The target, an IclR-family DNA-binding transcriptional regulator from Nocardioides: MTATAVPDEMLPTMLGRATLILDAFEEPERRLTLGQVAVHTGLPRSTAHRILDQLVGLDWLAHTDRGYVLGRRGRTWGRPGQTRVDLQEVAAPELARLATCGGVVHLGLLDGADVVLLDGRGDGAGRVGSRRRAERSALGRAALATLTPEEVDDRVGGVDLARLYADLHRARRTQLVRGELGGGLVAIASPVASGAALELVVPAGRADRLGPLARAAACRVREALGA

The starting binder, an 85-residue miniprotein: SSEEEDAAEQRRLYPKVLAWISLVGDDEMERDFREMMKDVENLGEFLDGLREFYERNKDKLRNAGSRPASDFLEWLEDFFRELDQ

Co-folded model of the target and the binder:
Amino acid sequence: MTATAVPDEMLPTMLGRATLILDAFEEPERRLTLGQVAVHTGLPRSTAHRILDQLVGLDWLAHTDRGYVLGRRGRTWGRPGQTRVDLQEVAAPELARLATCGGVVHLGLLDGADVVLLDGRGDGAGRVGSRRRAERSALGRAALATLTPEEVDDRVGGVDLARLYADLHRARRTQLVRGELGGGLVAIASPVASGAALELVVPAGRADRLGPLARAAACRVREALGA
Amino acid sequence: SSEEEDAAEQRRLYPKVLAWISLVGDDEMERDFREMMKDVENLGEFLDGLREFYERNKDKLRNAGSRPASDFLEWLEDFFRELDQ
């Protein structure tokens, strides 16, 4: 934790050397032999071999007859994009169906302190990849409602947590979060799965009628993810 | 001051426990917690009430068979372990 003041301290420590090796597997599907790892990291071959064996034993890597690849743990922690793709694919039919109501529909996933748009349908939908502060948007608060209070704390420190917890309590009970967007528009968001939510954006006069549709769509996505 | 720090912690803890209860999804547990806390006037009374709440509900949480319930139980046990040190 104190490597900031002493350059090259990663190389003398086991943690630093393991980090160099894991960095070599940054790209998905990368397969490296022992020799390739040694070249990529600059580590002596015997040092690299010993550390690779430890990482395999810890499920960070797997050893195949063709070399080393990310193991189960490495794929889980190093592949947030895979989770994103599964969610996008499962949600797409429900988002399309919800969009027939004539509003704008968004799918969001938490990334750090932000919610990132993964899909958008309808005239005026936000761009895929755009970000909003999680605690400041209906979509973001609906996504936060899927997390434990400890996980929320980890993401949004420095805000009025008491008020946020109260808002999330209401969101969990009703499965809906409302946010005014200006111009007479309201976002109605509903939690989907860990860190994910969807929202419907409609004129305020339609919000009460259409809110249950957003909740139902979110429920169907959640069910499809668990099937 | 120490009184201000206590009040701030209580103001943070109350809604945090409610947030946990709503994640578990147990309406009776929420009603019991709110009733238990309605006359609490300071952090000491809050912590006493929270400990009673934990003792009353720990078996229910343990036996619920849901991930949110087991996570809340772990949080409560960790909280009191830290407090009792």

The site is a mostly helical patch spanning target residues 144 to 173, with nonpolar surfaces such as P149 and Y165 alongside charged groups such as E150 and R173. The binder meets it mainly through helix 1, helped by helices 2 and 4. Residues numbered above 85 belong to the target, and lower numbers to the binder unless stated otherwise. Every structure and binding effect here is computed, not measured.

The first mutant combines L18H and W75E, and its predicted affinity falls far below that of the parent sequence, the best design so far. In the parent, L18 makes a backbone hydrogen bond to H169, and W75 packs against and hydrogen-bonds to E150. A glutamate at 75 could repel E150, but the mutant has no reliable pose to inspect. Both changes are dropped.

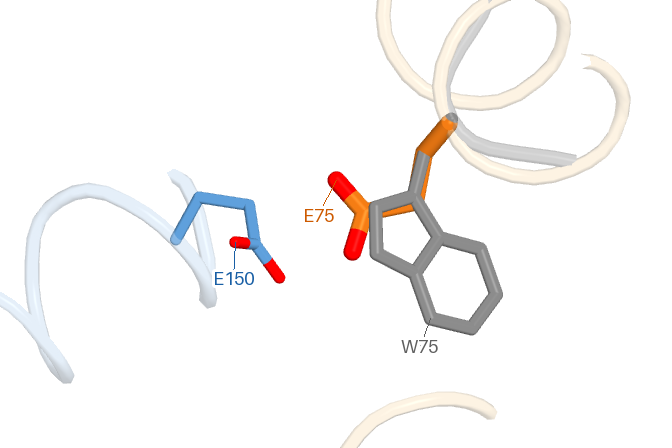
W75E is overlaid on the earlier pose near E150, with the old side chain gray, the new one orange and target residues blue. Here and below, any dashes link polar atoms that lie close in one sampled model; the discussion ignores those that don't recur across predictions.

Once S22D and D71T are introduced, the modelled interaction weakens. D22 keeps the serine's contacts with H169 and R172 and adds a salt bridge to R172, while position 71 still only grazes T148. The L18 backbone hydrogen bond disappears, which may offset the new charge pair. Neither change is kept.

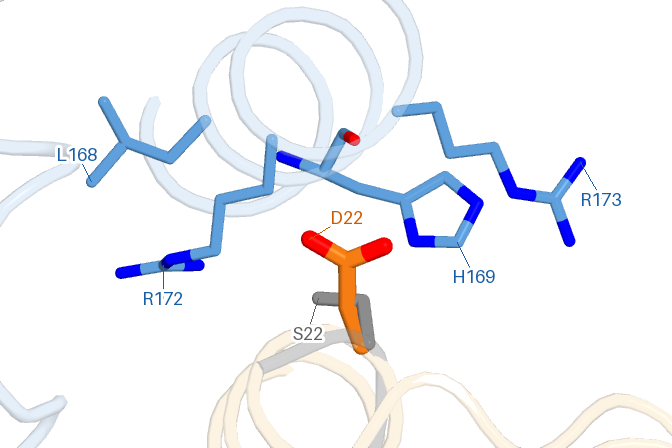
S22D is shown with H169, R172 and R173.

Predicted affinity after A19Y and W20Y stands far above the parent's. A19 rested against Y165, whereas Y19 reaches in among A145, L147, P149, L168, H169 and R172 and hydrogen-bonds to the backbone of L144, A145 and L147. Y20 retains the tryptophan's contact with P149 but loses T148. Tyrosine offers a broad ring with a polar tip, so filling the pocket at 19 plausibly explains the gain, although the changes are not separated. This becomes the parent sequence.

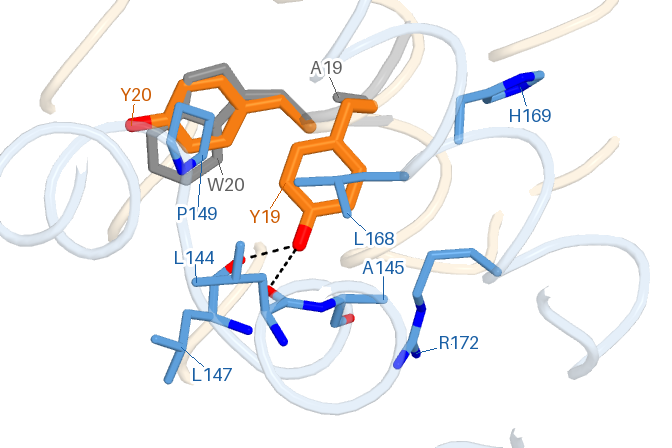
A19Y and W20Y are shown with L144, A145, L147, P149, L168, H169 and R172.

With P15N, the prediction is much poorer binding. Proline lay against A162, Y165 and A166, but asparagine touches only Y165, and the binder adopts a different pose. The proline's packing may help seat helix 1 in this parent, which is retained.

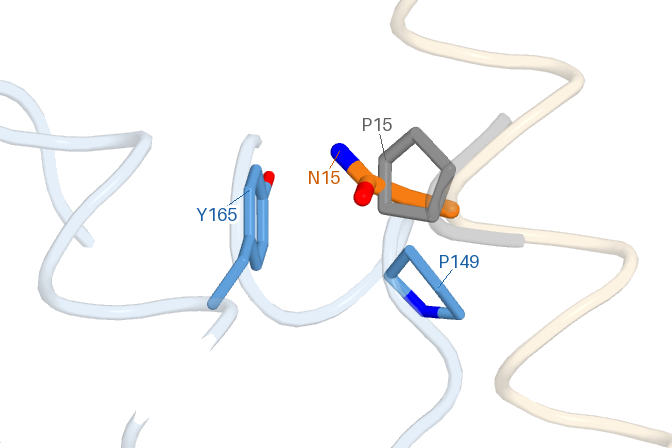
P15N is shown with P149 and Y165.

The D78H mutant matches the parent in computed binding. Neither side chain at this helix 4 position holds a lasting target contact, which probably explains the indifference. D78 stays.

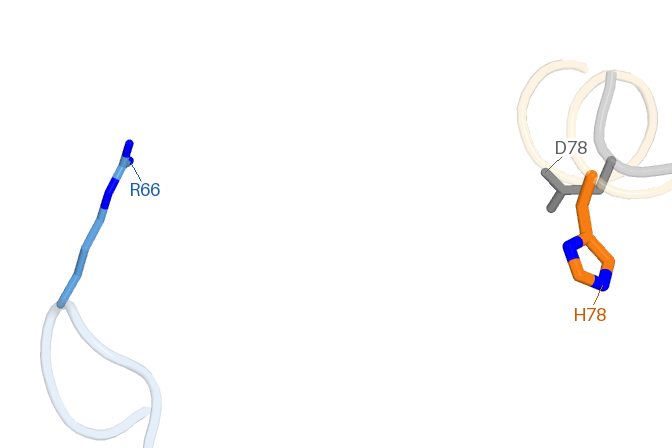
D78H is shown with target R66.

In silico, the Y20F and E74Q mutant's affinity is on par with the parent's. F20 still covers P149 and picks up T148, suggesting that the ring matters more here than the hydroxyl. Position 74 makes no steady contact either way. The parent is unchanged.

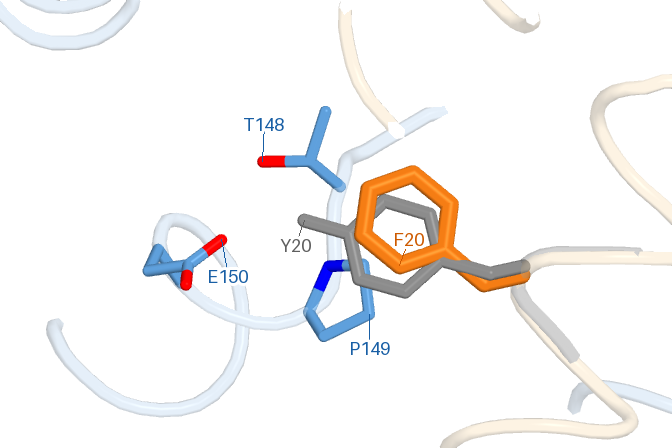
Y20F is shown with T148, P149 and E150.

Once D71A is introduced, the predicted interaction strengthens. Aspartate pressed against T148, while alanine scarcely reaches it. Elsewhere, Y19 gains contact with Y165, and R67 forms a salt bridge with E151. Removing a carboxylate near an acidic stretch of the target may ease the approach of helix 4. D71A joins the parent sequence.

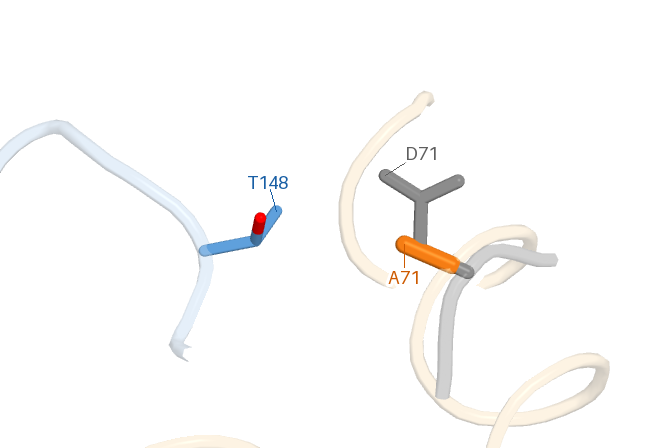
D71A is shown with T148.

Modelled affinity after R11E and P15N stands above the parent's. E11 settles against A162, which arginine only brushed, and R12 gains L161. N15 gives up the proline's packing on A162 for a hydrogen bond to its backbone, while keeping Y165 and A166. P15N alone fared badly in an earlier parent, so its value appears to depend on its surroundings, now including E11 and A71. Both changes are carried forward.

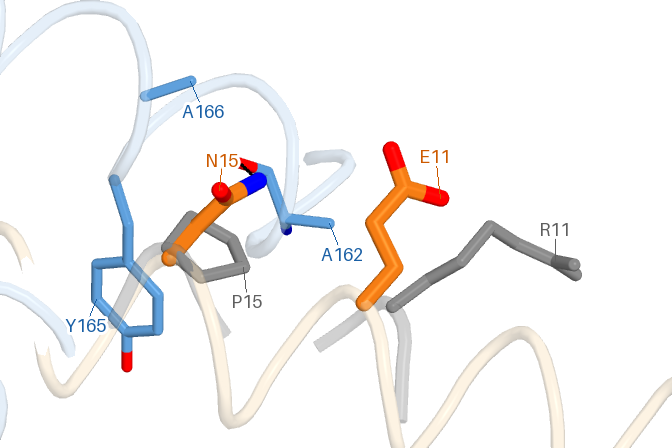
R11E and P15N are shown with A162, Y165 and A166.

For K16I, the calculation points to far weaker binding. Lysine lays its hydrocarbon stem against P149 and Y165 and pairs its charged tip with E150. Short, branched isoleucine cannot do both jobs, a likely reason that no dependable pose emerges. K16 stays.

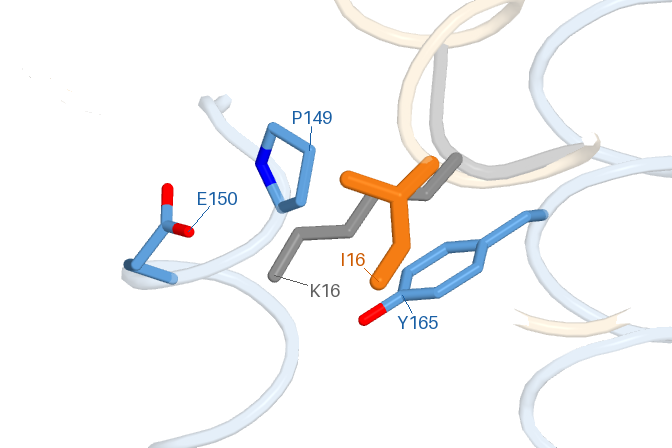
K16I is overlaid on the earlier pose near P149, E150 and Y165.

The mutant carrying N15G and R67Q falls well short of the parent in predicted binding. Glycine loses the hydrogen bond to A162 and nearly all of the asparagine's packing, and may also loosen the helix. Q67 trades the E151 salt bridge for contact with target R30. Either loss could contribute, and both changes are discarded.

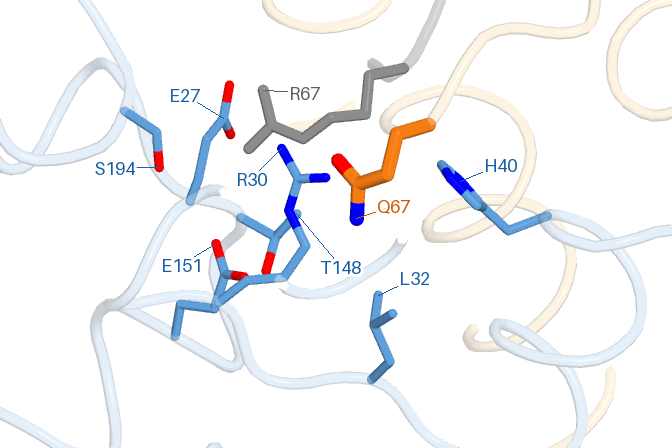
R67Q is shown with target R30, T148 and E151.

In silico, affinity declines sharply with Y20P and E30Y. In this parent, Y20 packs on P149 and E150 and hydrogen-bonds to E150, while E30 hydrogen-bonds to H169 and pairs with R173. Proline removes a ring and can disrupt helix 1, and tyrosine removes the charge at 30. With no trustworthy pose, these remain possible causes only. Neither is kept.

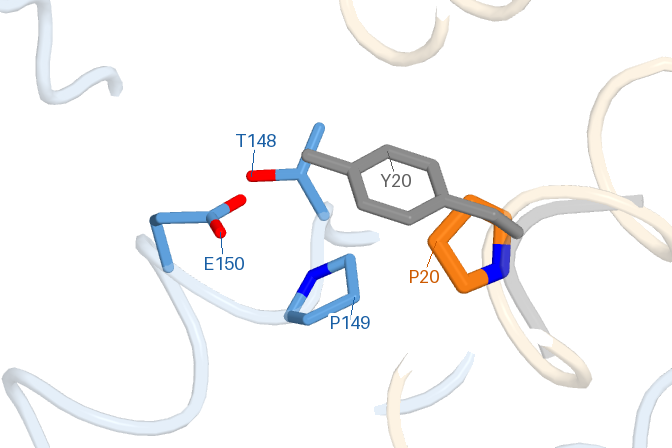
Y20P is overlaid on the earlier pose near T148, P149 and E150.

Once N15E and L23M are introduced, the computed interaction weakens greatly. E15 lies against A162, Y165 and A166, but its carboxylate cannot donate the hydrogen bond that asparagine did. M23 extends beyond the leucine's R172 contact to L147 and T148, while Y19 loses A145 and Y20 its hydrogen bond to E150. The added reach may unsettle these neighbours. The parent stands.

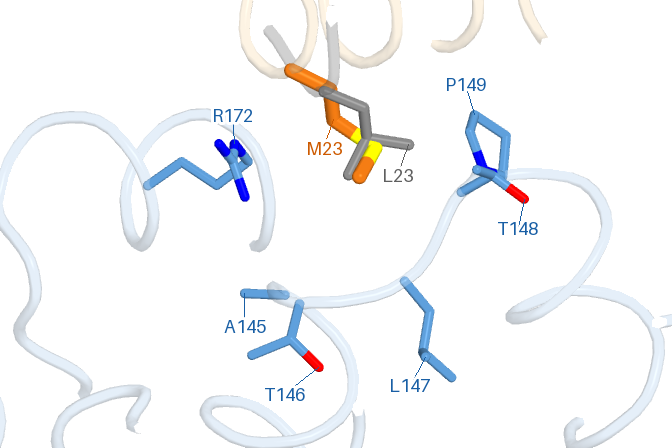
L23M is shown with L147, T148 and R172.

Predicted affinity after R34Y and E74Q stands far below the parent's. Y34 hydrogen-bonds to H169, which arginine hardly touched, and the previously free position 74 now grazes target R30. The pose shifts, however, costing the E11 and R12 contacts with A162 and L161, and the N15 hydrogen bond. E74Q was tolerated in an earlier pair, making R34Y the likelier cause. Both are dropped.

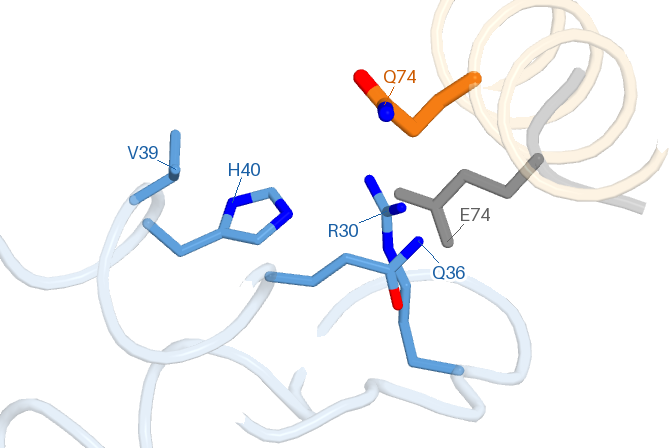
E74Q is shown with target residues R30, Q36, V39 and H40.

The Y20W and S22W mutant is expected to bind much less well. W20 covers T148 and P149 but loses E150, and W22 contacts H169 where serine touched R172. The same contacts of E11, R12 and N15 vanish again, suggesting that the added bulk displaces the start of helix 1. Neither change is adopted.

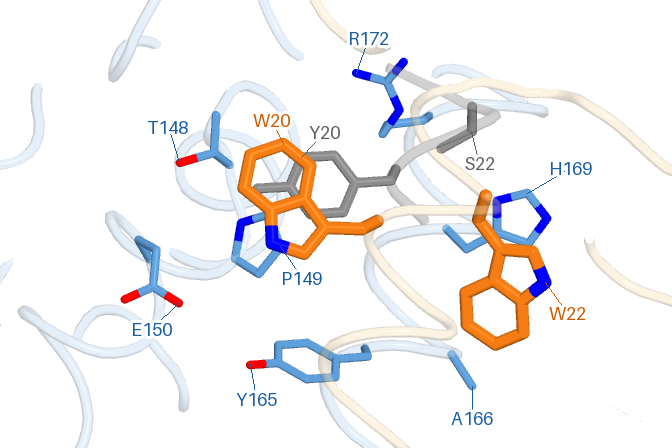
Y20W and S22W are shown with T148, P149, E150, H169 and R172.

Carrying K16R and Y19H, the binder greatly underperforms the parent in modelled binding. R16 keeps the lysine's contacts and adds a salt bridge to D153 and a hydrogen bond to Y165, but approaches the like-charged target R66. The smaller H19 retains only the L147 backbone hydrogen bond and packs less widely than tyrosine. An underfilled pocket and charge repulsion are both plausible costs. The parent is retained.

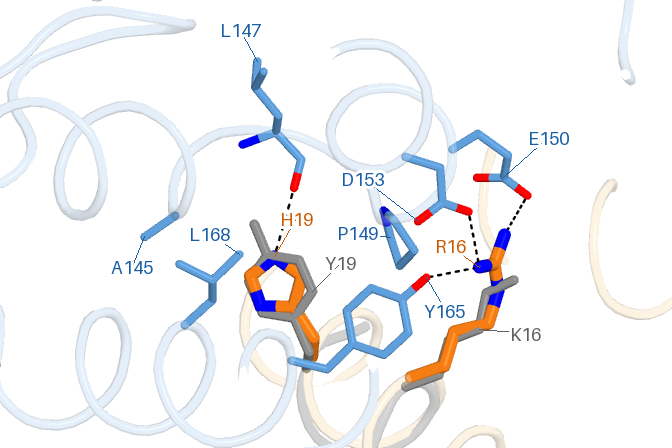
K16R and Y19H are shown with A145, L147, P149, E150, D153, Y165 and L168.

In silico, the R67Y and E74Y mutant's affinity is level with the parent's. Y67 replaces the E151 salt bridge with a hydrogen bond and packs on T148 and E151, while Y74 gains contact with target T33. These peripheral contacts seem to bring no net benefit and are not carried forward.

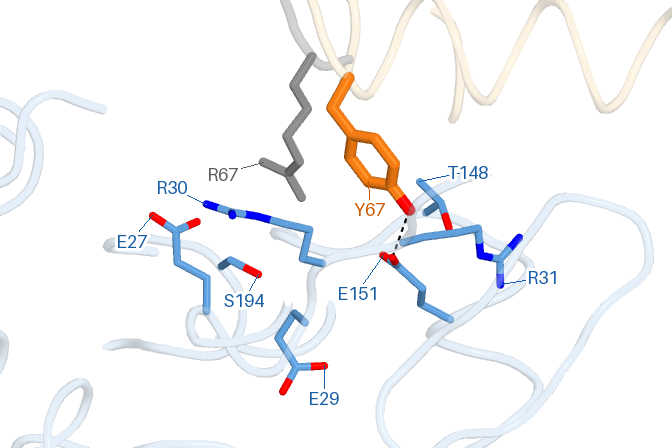
R67Y is shown with target R30, T148 and E151.

Once E11K and R67A are introduced, predicted binding stays about the same. K11 packs on A162 as glutamate did, despite the reversed charge, and A67 loses the E151 salt bridge. Unless the effects cancel, neither charge seems essential, which points to N15G as the main problem in the N15G and R67Q mutant. The parent stays.

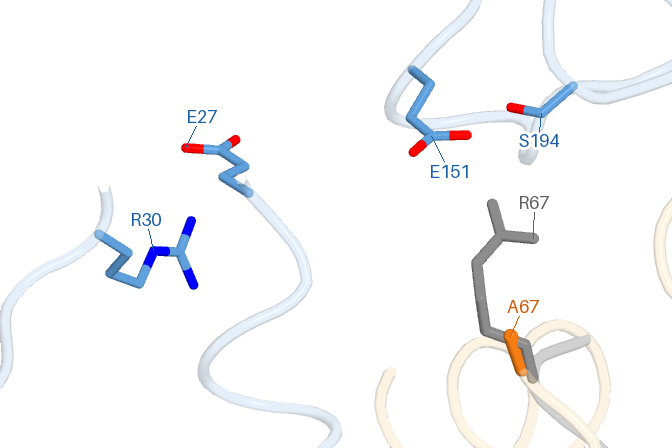
R67A is shown with target R30 and E151.

The best design carries R11E, P15N, A19Y, W20Y and D71A. It has a confidently modelled interface and is predicted to bind far better than the starting binder.

Its sequence: SSEEEDAAEQERLYNKVLYYISLVGDDEMERDFREMMKDVENLGEFLDGLREFYERNKDKLRNAGSRPASAFLEWLEDFFRELDQ

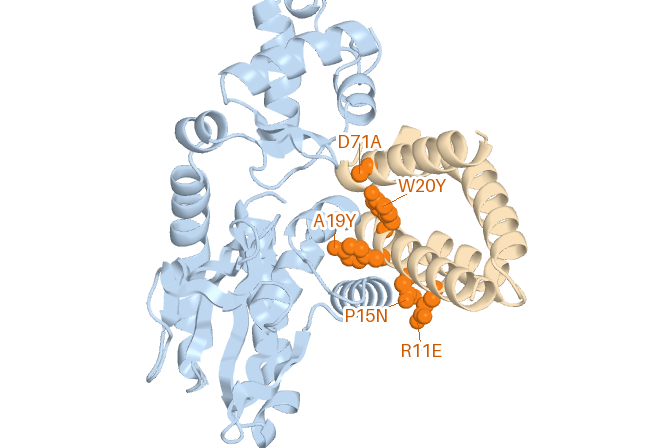
The final complex shows the target in pale blue and the binder in pale orange, with changed side chains as orange spheres.

For this target, the predictions favor an interface carried by helix 1. At its centre they favor tyrosine at 19, filling the pocket and hydrogen-bonding to the backbone of L144, A145 and L147. Beside it belong a tyrosine or phenylalanine ring at 20 over P149, and a long, positive lysine at 16 reaching E150. Asparagine at 15 suits the A162 backbone, though only in the later sequence context. The favored design also keeps serine at 22 and leucine at 23 against R172, acidic residues at 27 and 30 facing R173, and a small, neutral alanine at 71.

Positions 11, 67, 74 and 78 appear more permissive. The predictions argue against isoleucine at 16 and, less directly because they come from paired changes, against glycine or glutamate at 15, histidine at 19, proline at 20, an acid at 75 and extra bulk at 22 or 34. New contacts appear to be worth little if they disturb the seating of helix 1.